# Substitutions in a minibinder against an ABC transporter ATP-binding protein

The target is an ABC transporter ATP-binding protein from Actinomycetes, possibly a single domain of it.

Target sequence: MLELSAVRFSYGALRVVNDVDLSVAKGSIHGLIGPNGAGKTTCIDLVSGRRRPQGGVITYDGTDVTKKSVTWRRRAGISRSFQRISVFPQLTVADQIDLAARAVNEPDVDEIVATMGLGGTLRSRCSDISYGEQRRVDIALALLGGPPLVLLDEPAAGLSHDESIQLADHLAEIVAARHTTVLLVEHHLEVVFRICERLTVLEQGAVIADGVPDEVRRDPRVVEAYLGKDAA

Starting binder: SLAEALKKMAEELKKDPEIREEYSEVIDDLLEMVDSGEFESLLKVRGDYYAFNVSGFILSFSYDPETDEVKLVAIR

Structure prediction before any mutation:
């Protein structure tokens, strides 16, 4: 579905992404993890088209998109959620979902409501539900219209441990039901080890590990560089 | 008019460095659609709330016809 081949990007003299190779299988949840400052968000920016790589190739569904615009990639089905929650606080959850669903001609709102665990919130105003529930609403909105590839940048940020696990389980359920491809940037390692099929680990802009969660979890380079420092 | 209010909103958004950096192409497409009269994807959803599909991005906003003002709530 998505391939980065030797992708490079620098802010002036600061190399942030250093010949990154990344392969995301169709219909999978792929985790992109690493310490703060490792280049994760910049990789998301490069895939969405917000940043143009200075080297390498980005391929989406067999098409070279390296020089395609943000709007071209969005029309081709690359969707990105925001880090912060963006809802109409005075609307009910039901109204918020209906607004977005009509805008993209979503045929099955009930599926998203059920799988994201939002049924009990529908009559509540968006301002009156928990932060974790608001986060699930935001992710549900990003999935409307069935985009083939969804980019999620730290969706569990600011959630408790239990809320993060709940979010992860709901996300895995809806992505499986819709066969959505997801590139998941997360700092919260329990989420990625729980739901991702493969992980790519960045350190200082370079890939240091790539594999299934059990292999990555036991990799001494990953444990030393990342899990021992940020396993909160 | 809504069209004039949308143009004013778009010009103000171009002045915001964060918005300009991430969404400049969406804002340019919005201006082109308004200038050409392309409002087929514009939905009035509830009260003064609207959704507008601009090149695959959903712009959600409120419009006050008395003040002729648009307030952008989200680009999604």
């Amino acid at each position: 579905m998505l391939e980065l081949s030797a992708v490079r990007f620098s802010y002036g003299a600061l190399r942030v992404v250093n010949d990154v190779d990344l392969s995301v299988a169709k219909g999978s949840i792929h985790g992109l993890i690493g310490p703060n400052g490792a280049g994760k968000t910049t990789c998301i920016d490069l895939v969405s088209g917000r940043r143009r790589p200075q080297g390498g190739v980005i391929t989406y569904d067999g098409t070279d998109v390296t020089k395609k615009s943000v709007t071209w990639r969005r029309r081709a089905g690359i969707s990105r959620s925001f880090q912060r929650i963006s809802v109409f606080p005075q609307l009910t959850v039901a109204d918020q979902i209906d607004l977005a669903a009509r805008a993209v001609n979503e045929p099955d709102v009930d599926e998203i409501v059920a799988t994201m665990g939002l049924g009990g919130t529908l009559r509540s105003r968006c301002s009156d539900i928990s932060y974790g529930e608001q986060r699930r609403v935001d992710i549900a909105l990003a999935l409307l219209g069935g985009p083939p590839l969804v980019l999620l940048d730290e969706p569990a940020a600011g959630l408790s441990h239990d809320e993060s696990i709940q979010l992860a389980d709901h996300l895995a359920e809806i992505v499986a039901a819709r066969h959505t491809t997801v590139l998941l940037v997360e700092h919260h390692l329990e989420v990625v080890f729980r739901i991702c099929e493969r992980l790519t680990v960045l350190e200082q802009g370079a890939v240091i590990a790539d594999g299934v969660p059990d292999e990555v979890r036991r990799d001494p380079r990953v444990v030393e560089a990342y899990l021992g420092k940020d396993a909160a | 008019s809504l069209a004039e209010a949308l143009k004013k909103m778009a010009e103000e958004l171009k002045k915001d460095p964060e918005i300009r950096e991430e969404y400049s192409e969406v804002i340019d497409d919005l201006l082109e659609m308004v200038d050409s009269g392309e409002f087929e994807s514009l939905l009035k959803v509830r009260g003064d709330y609207y959704a507008f599909n601009v090149s695959g991005f959903i712009l959600s906003f409120s419009y006050d016809p008395e003040t002729d003002e648009v307030k952008l709530v989200a680009i999604r």

All structures and effects on binding described here are computed predictions, not measurements.

## Step 1: Tyr23Arg/Tyr49Ile

Binder Tyr23, in helix 2, rests on target Phe82, while Tyr49, in strand 2, lies against target Phe88 and hydrogen-bonds to Gln90. The double substitution ranks worse than the starting design. No reliable binding arrangement emerges. Removing aromatic partners from two target phenylalanines may be the cause, but the two effects cannot be separated.

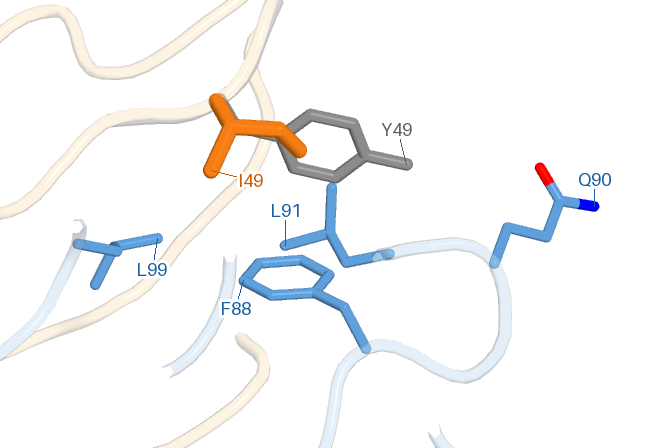
Tyr49Ile near target Phe88, Gln90, Leu91 and Leu99, with the old side chain gray, the new one orange and target residues blue. These views use one predicted model apiece and draw its polar contacts as dashes; the text follows the consensus of the predictions, so the two can differ.

## Step 2: Ser55Val/Phe57Leu

Binder loop residue Ser55 touches target Thr71 and hydrogen-bonds to Arg75, and Phe57, in strand 3, covers target Val70, Thr71 and Arg74. Predicted affinity is lower. The model cannot place this binder with confidence. Valine lacks serine's hydroxyl and leucine offers less surface than phenylalanine, so either loss could matter.

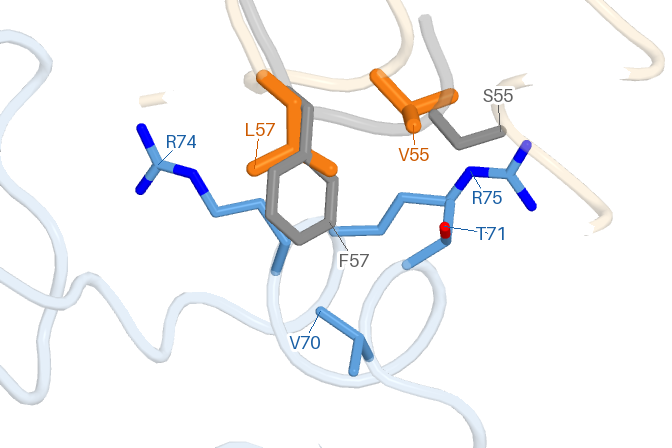
Ser55Val/Phe57Leu beside target Val70, Thr71, Arg74 and Arg75.

## Step 3: Glu25Tyr

In binder helix 2, Glu25 touches target Ser69 and accepts hydrogen bonds from the backbone of Val70 and Thr71. Tyrosine here is predicted to be deleterious. The binder's placement becomes uncertain, perhaps because a bulky ring fits poorly where a slim polar group meets the target backbone.

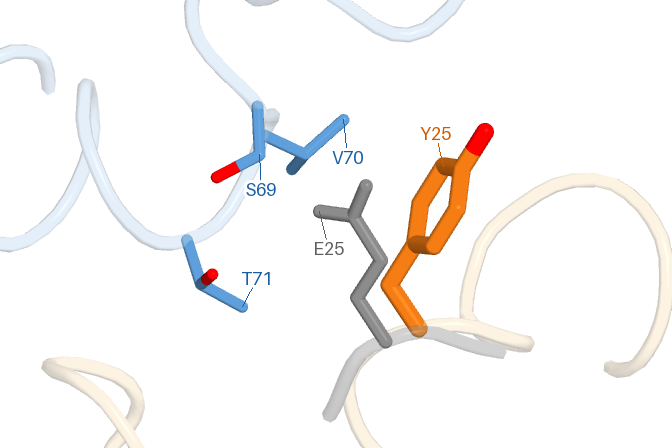
Glu25Tyr next to target Ser69, Val70 and Thr71.

## Step 4: Val34Ile

Val34, in binder helix 2, has no lasting contact with the target. The variant ranks far better and becomes the working design.

Ile34 does not reach the target either. Elsewhere, binder Lys44 gains contact with target Arg102 and Ala103 and Glu25 with Thr71, while Leu43, Val45 and Ile58 lose contacts. These shifts do not clearly explain the gain, though the extra carbon may improve packing within the binder.

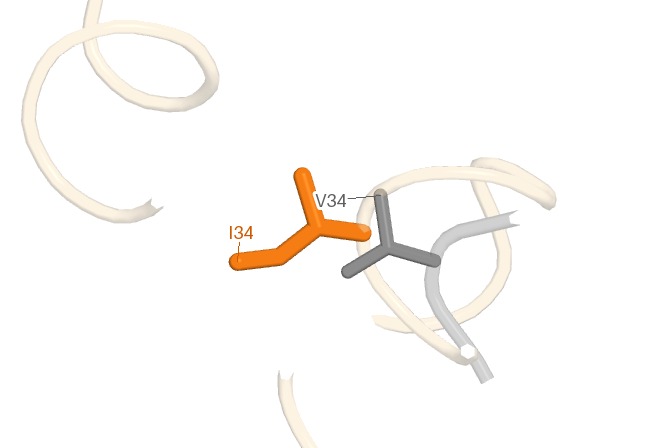
Val34Ile, with no target residue close enough to be drawn.

## Step 5: Arg46Pro

Binder Arg46, in strand 1, forms salt bridges with target Asp95 and Asp98, although it also lies near the positively charged Arg102. With proline, predicted affinity is far lower. Pro46 only grazes target Leu91. The lost charge pairing probably contributes, and proline, which has no backbone NH, may also disturb the strand.

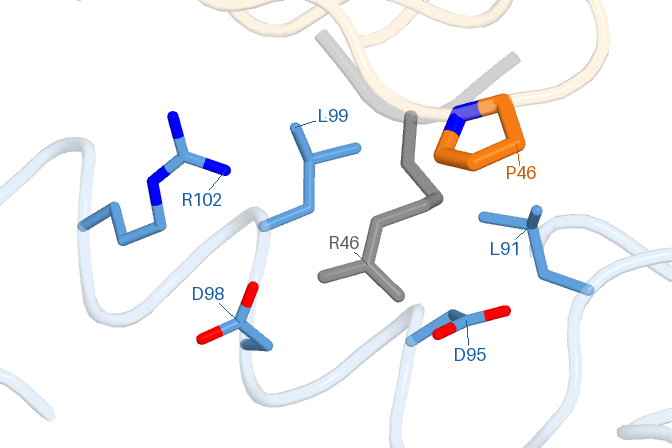
Arg46Pro among target Leu91, Asp95, Asp98, Leu99 and Arg102.

## Step 6: Glu25Gln/Arg76Leu

Binder Glu25 now hydrogen-bonds to target Ser69 and Thr71. The C-terminal Arg76 pairs with target Asp138, leans on Leu141 and hydrogen-bonds to Arg74 and the Ser86 backbone. Together the substitutions rank far worse. No dependable complex is modelled. Both remove a side-chain charge from the interface, and this step cannot tell which matters more.

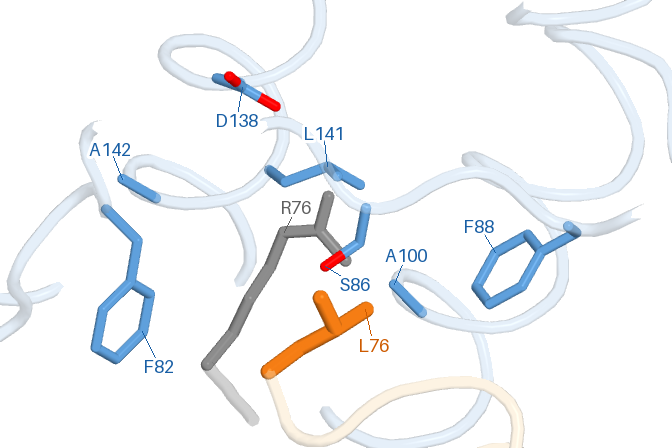
Arg76Leu near target Phe82, Ser86, Asp138 and Leu141.

## Step 7: Asp16Glu/Lys44Ser

Binder loop residue Asp16 makes no consistent target contact, and Lys44, in strand 1, lies against target Arg102 and Ala103. The pair is predicted to be beneficial and joins Ile34 in the working design.

Glu16 forms a salt bridge with target Arg84, while Ser44 touches Leu99 and hydrogen-bonds to its backbone. Binder Arg46 loses its bridge to target Asp98. The longer acid's reach and the removal of a positive charge beside Arg102 are both plausible gains, but neither is tested alone.

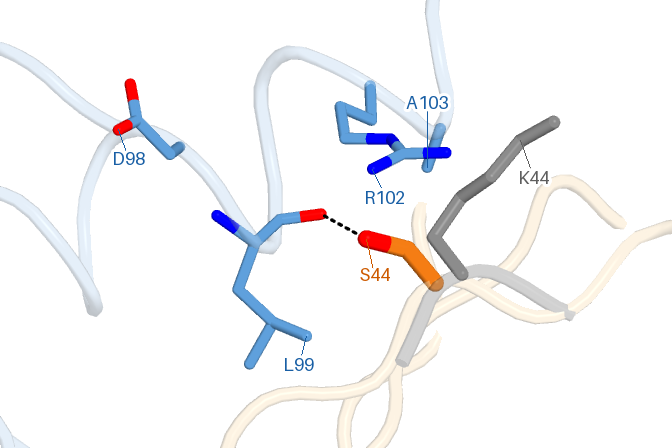
Lys44Ser beside target Asp98, Leu99, Arg102 and Ala103.

## Step 8: Val45Gly/Arg46Pro

In binder strand 1, Val45 brushes target Leu99, while Arg46 lies along Leu91, Asp95 and Leu99 and pairs with Asp95. The result ranks far below the working design. Gly45 remains marginal, and Pro46 touches Leu91 and Asp95 without a salt bridge. Proline alone was very costly in step 5, so it may account for this result without any effect from glycine.

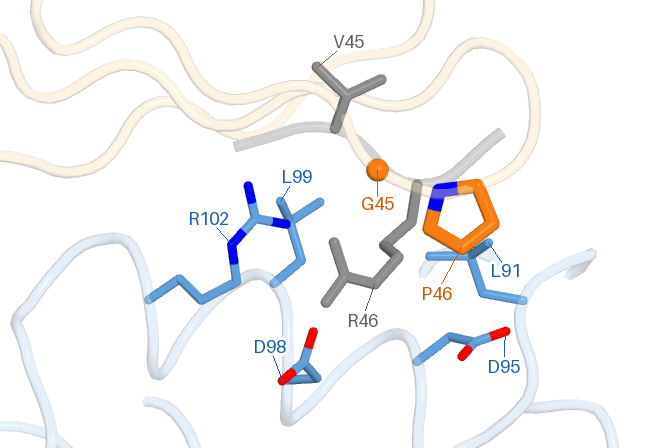
Val45Gly/Arg46Pro near target Leu91, Asp95, Leu99 and Arg102.

## Step 9: Arg76His

Here binder Arg76 bridges to target Asp138, hydrogen-bonds to Ser81 and touches Leu141, while its backbone bonds to Arg74. Histidine lowers predicted affinity. It keeps the Arg74 and Leu141 contacts and adds Ile85, but loses Asp138 and Ser81. A shorter, mostly neutral side chain seems unable to replace arginine's polar interactions.

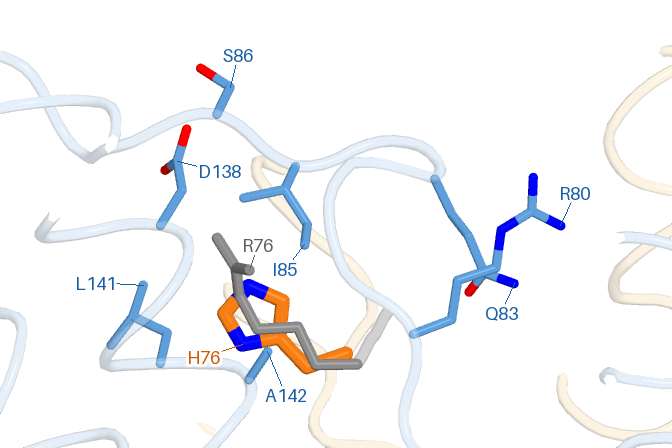
His76 and the original arginine near target Ile85, Ser86, Asp138 and Leu141.

## Step 10: Arg76Leu

The same binder arginine, with its links to target Arg74, Ser81, Asp138 and Leu141, is replaced by leucine. This is predicted to be strongly deleterious. Leu76 retains only the backbone bond to Arg74 and the contact with Leu141. It probably leaves Asp138 without a polar partner, and this loss could suffice to explain step 6.

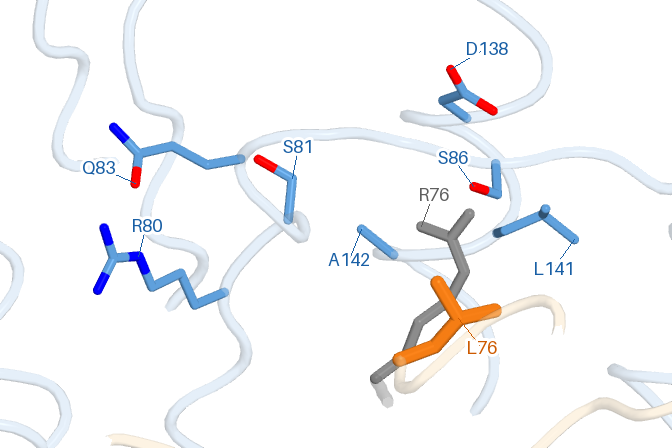
Arg76Leu near target Arg80, Ser81, Asp138 and Leu141.

## Step 11: Val73Ala

Binder Val73, in strand 4, touches target Phe88 and shares a backbone hydrogen bond with Arg84. Predicted affinity is higher with alanine, which is carried forward. Ala73 keeps both interactions and adds a backbone bond to target Ile85. The smaller side chain may let the strand settle closer to the target loop.

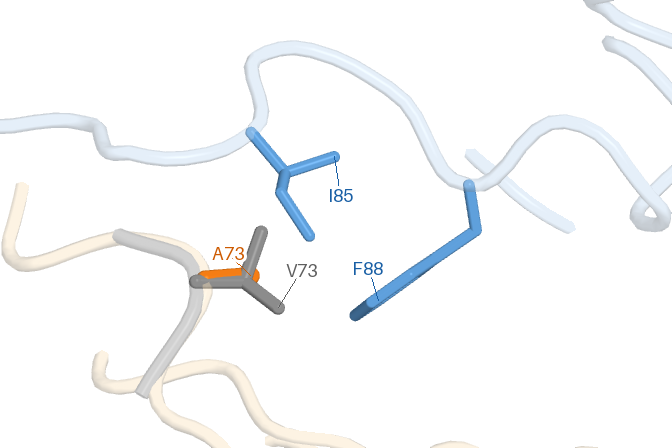
Val73Ala beside target Ile85 and Phe88.

## Step 12: Arg76Leu

With Ala73 in place, binder Arg76 contacts target Arg74, the Ser86 backbone, Asp138 and Leu141. The leucine variant ranks far worse. It gains Ile85 but gives up the bonds to Ser86 and Asp138, and binder Glu18 and Ile19 come away from target Phe82. Added nonpolar contact apparently cannot make up for the salt bridge.

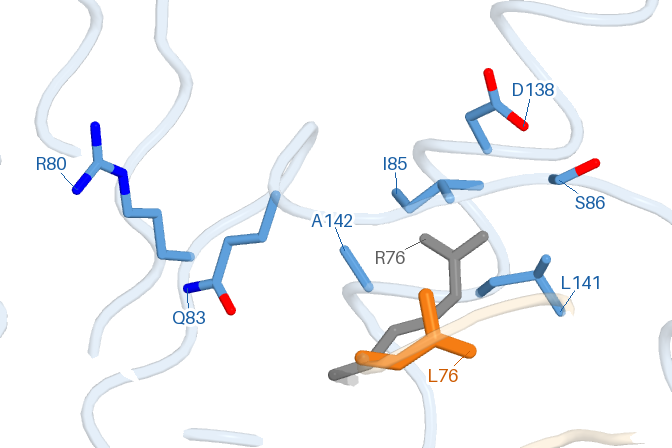
Arg76Leu among target Ile85, Ser86, Asp138 and Leu141.

## Step 13: Phe61His

Phe61, in binder strand 3, only skims target Phe88. Predicted affinity falls sharply with histidine. The new ring is just as peripheral, so direct contacts do not explain the drop. A more polar residue may weaken the binder's own packing, which would fit helix 2 losing contacts with target Ser48, Val70 and Phe82.

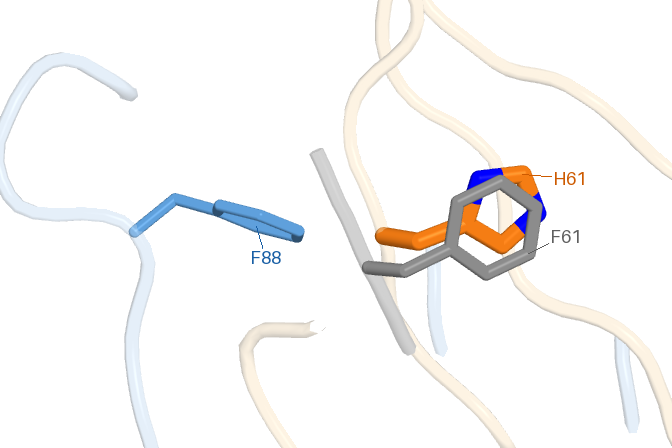
Phe61His near target Phe88.

## Step 14: Ser60Val

Binder Ser60, also in strand 3, sits against target Phe88. Valine is predicted to be highly deleterious. It still touches Phe88, but binder Glu18 and Ile19 lose target Phe82, and Glu22 loses its bond to Ser48. A branched side chain may crowd this spot and unsettle the wider interface.

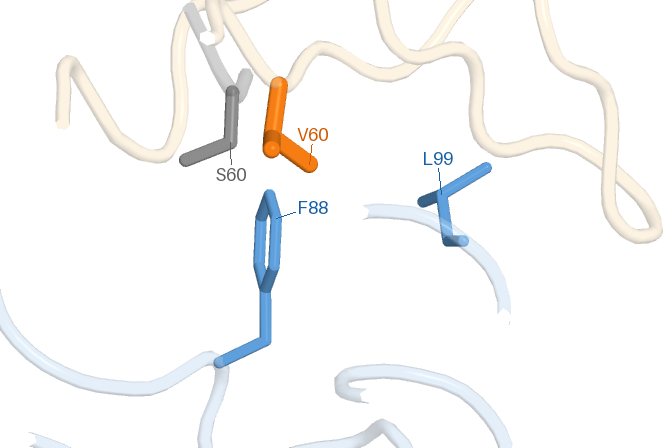
Ser60Val beside target Phe88 and Leu99.

## Step 15: Glu25Gln/Leu43Val

Binder Glu25 hydrogen-bonds to target Ser69 and Thr71, whereas loop residue Leu43 has no persistent target contact. The combination is predicted to be neutral, and the working design is unchanged.

Gln25 loses the hydrogen bonds and scarcely reaches Thr71, while Val43 settles against target Leu99, Arg102 and Ala103. A loss and a gain may cancel, or both substitutions may matter little.

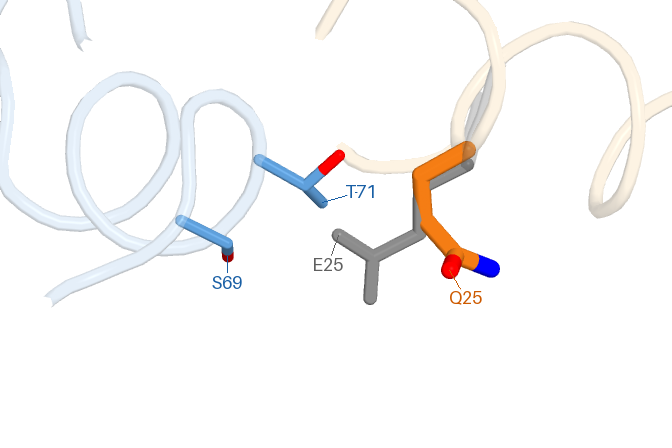
Glu25Gln next to target Ser69 and Thr71.

## Step 16: Ala51Pro/Ile75Met

Binder Ala51, in strand 2, touches target Leu99. Ile75, in strand 4, rests on target Phe82 and hydrogen-bonds with it backbone to backbone. This pair ranks far worse.

Pro51 extends its contacts to target Arg102 and Ala103, but Met75 loses the backbone bond and hardly meets Phe82. Strand distortion by proline or the weaker hold on Phe82 could each be responsible.

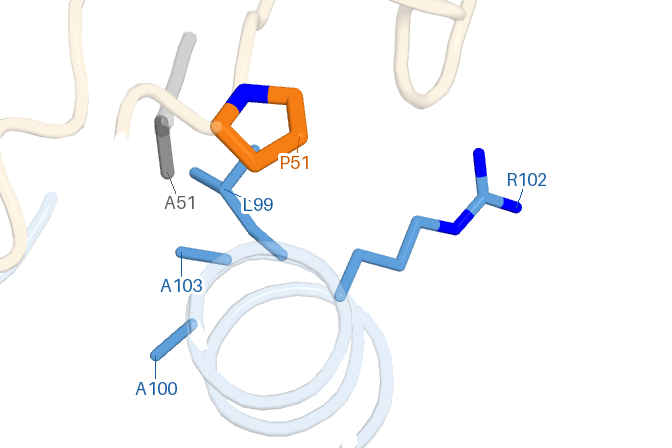
Ala51Pro near target Leu99, Ala100, Arg102 and Ala103.

## Step 17: Arg46Pro

In the current working design, binder Arg46 lies across target Asp95, Leu99 and Arg102 and pairs with Asp95. Proline gives much lower predicted affinity. Pro46 holds no stable target contact, and binder Glu16 loses its bridge to target Arg84. As before, the missing charge and a constrained backbone are both likely causes.

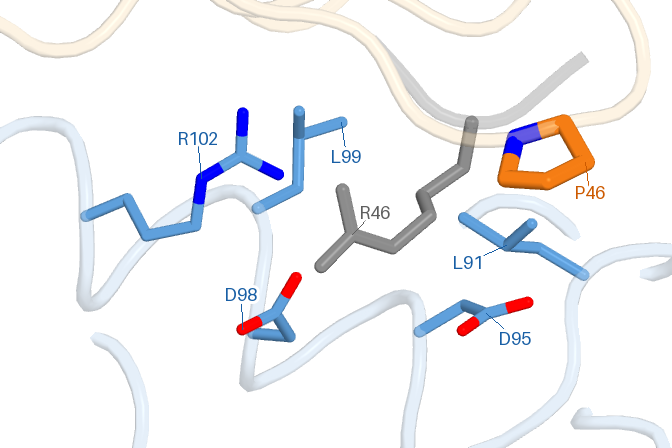
Arg46Pro near target Asp95, Asp98, Leu99 and Arg102.

## Step 18: Ser60Val/Arg76Leu

Binder Ser60 touches target Phe88, and Arg76 engages target Arg74, Ser86, Asp138 and Leu141. Replacing both is predicted to be strongly deleterious.

The binder shifts on the target. Val60 makes only glancing contacts with Phe88, Leu91 and Leu99, while Leu76 touches Phe82 and Leu141 but loses all of arginine's polar bonds. Each substitution was very costly alone, and neither appears to rescue the other.

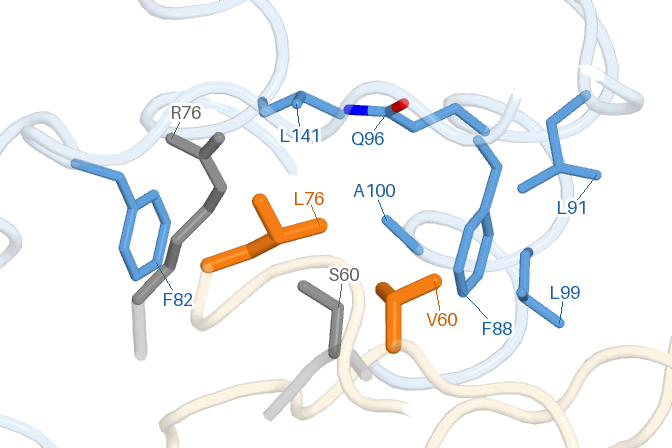
Ser60Val/Arg76Leu among target Phe82, Phe88, Leu91, Leu99 and Leu141.

## The resulting design

The best design carries Asp16Glu/Val34Ile/Lys44Ser/Val73Ala. It ranks far better than the start, and its interface is predicted with confidence.

Final binder: SLAEALKKMAEELKKEPEIREEYSEVIDDLLEMIDSGEFESLLSVRGDYYAFNVSGFILSFSYDPETDEVKLAAIR

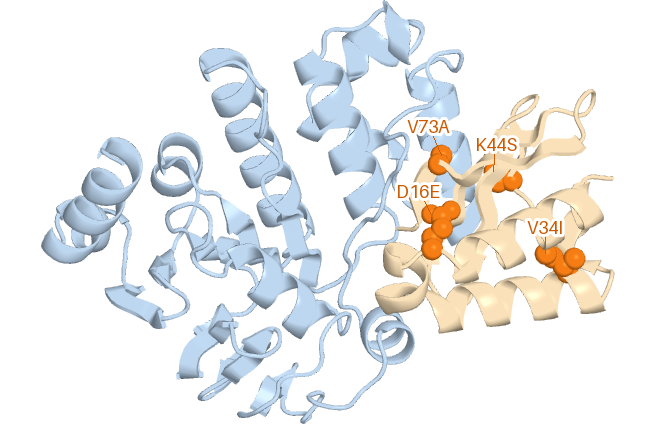
The final complex, with the target pale blue, the binder pale orange and side chains that differ from the start as orange spheres.

## What this target wants from a binder

The predictions favor arginine at binder position 76, facing target Asp138, and at 46, facing Asp95, although only proline was tried in place of Arg46. Acidic binder residues complement the target's arginines: Glu16 pairs with Arg84, Glu21 with Arg50 and Arg51, and Glu22 with Arg80. Of these, only position 16 was varied, together with the favored Ser44.

Near target Phe88, the predictions favor small side chains, with Ser60 and Ala73 each ranking above valine. Binder strand 4 can then hydrogen-bond to the backbone of target Phe82, Arg84 and Ile85. Nonpolar contact comes from binder Ile19, Tyr23 and Ile75 on target Phe82, Tyr49 on Phe88, and Phe57 on Val70, Thr71 and Arg74, though none of these was substituted alone. Binder position 25 suits glutamate, with glutamine tolerated alongside Val43. Ile34 and Phe61 are favored despite little or no target contact, possibly because they support the fold.

The predictions argue against leucine or histidine at binder position 76, proline at 46 and possibly 51, valine at 60, histidine at 61 and tyrosine at 25.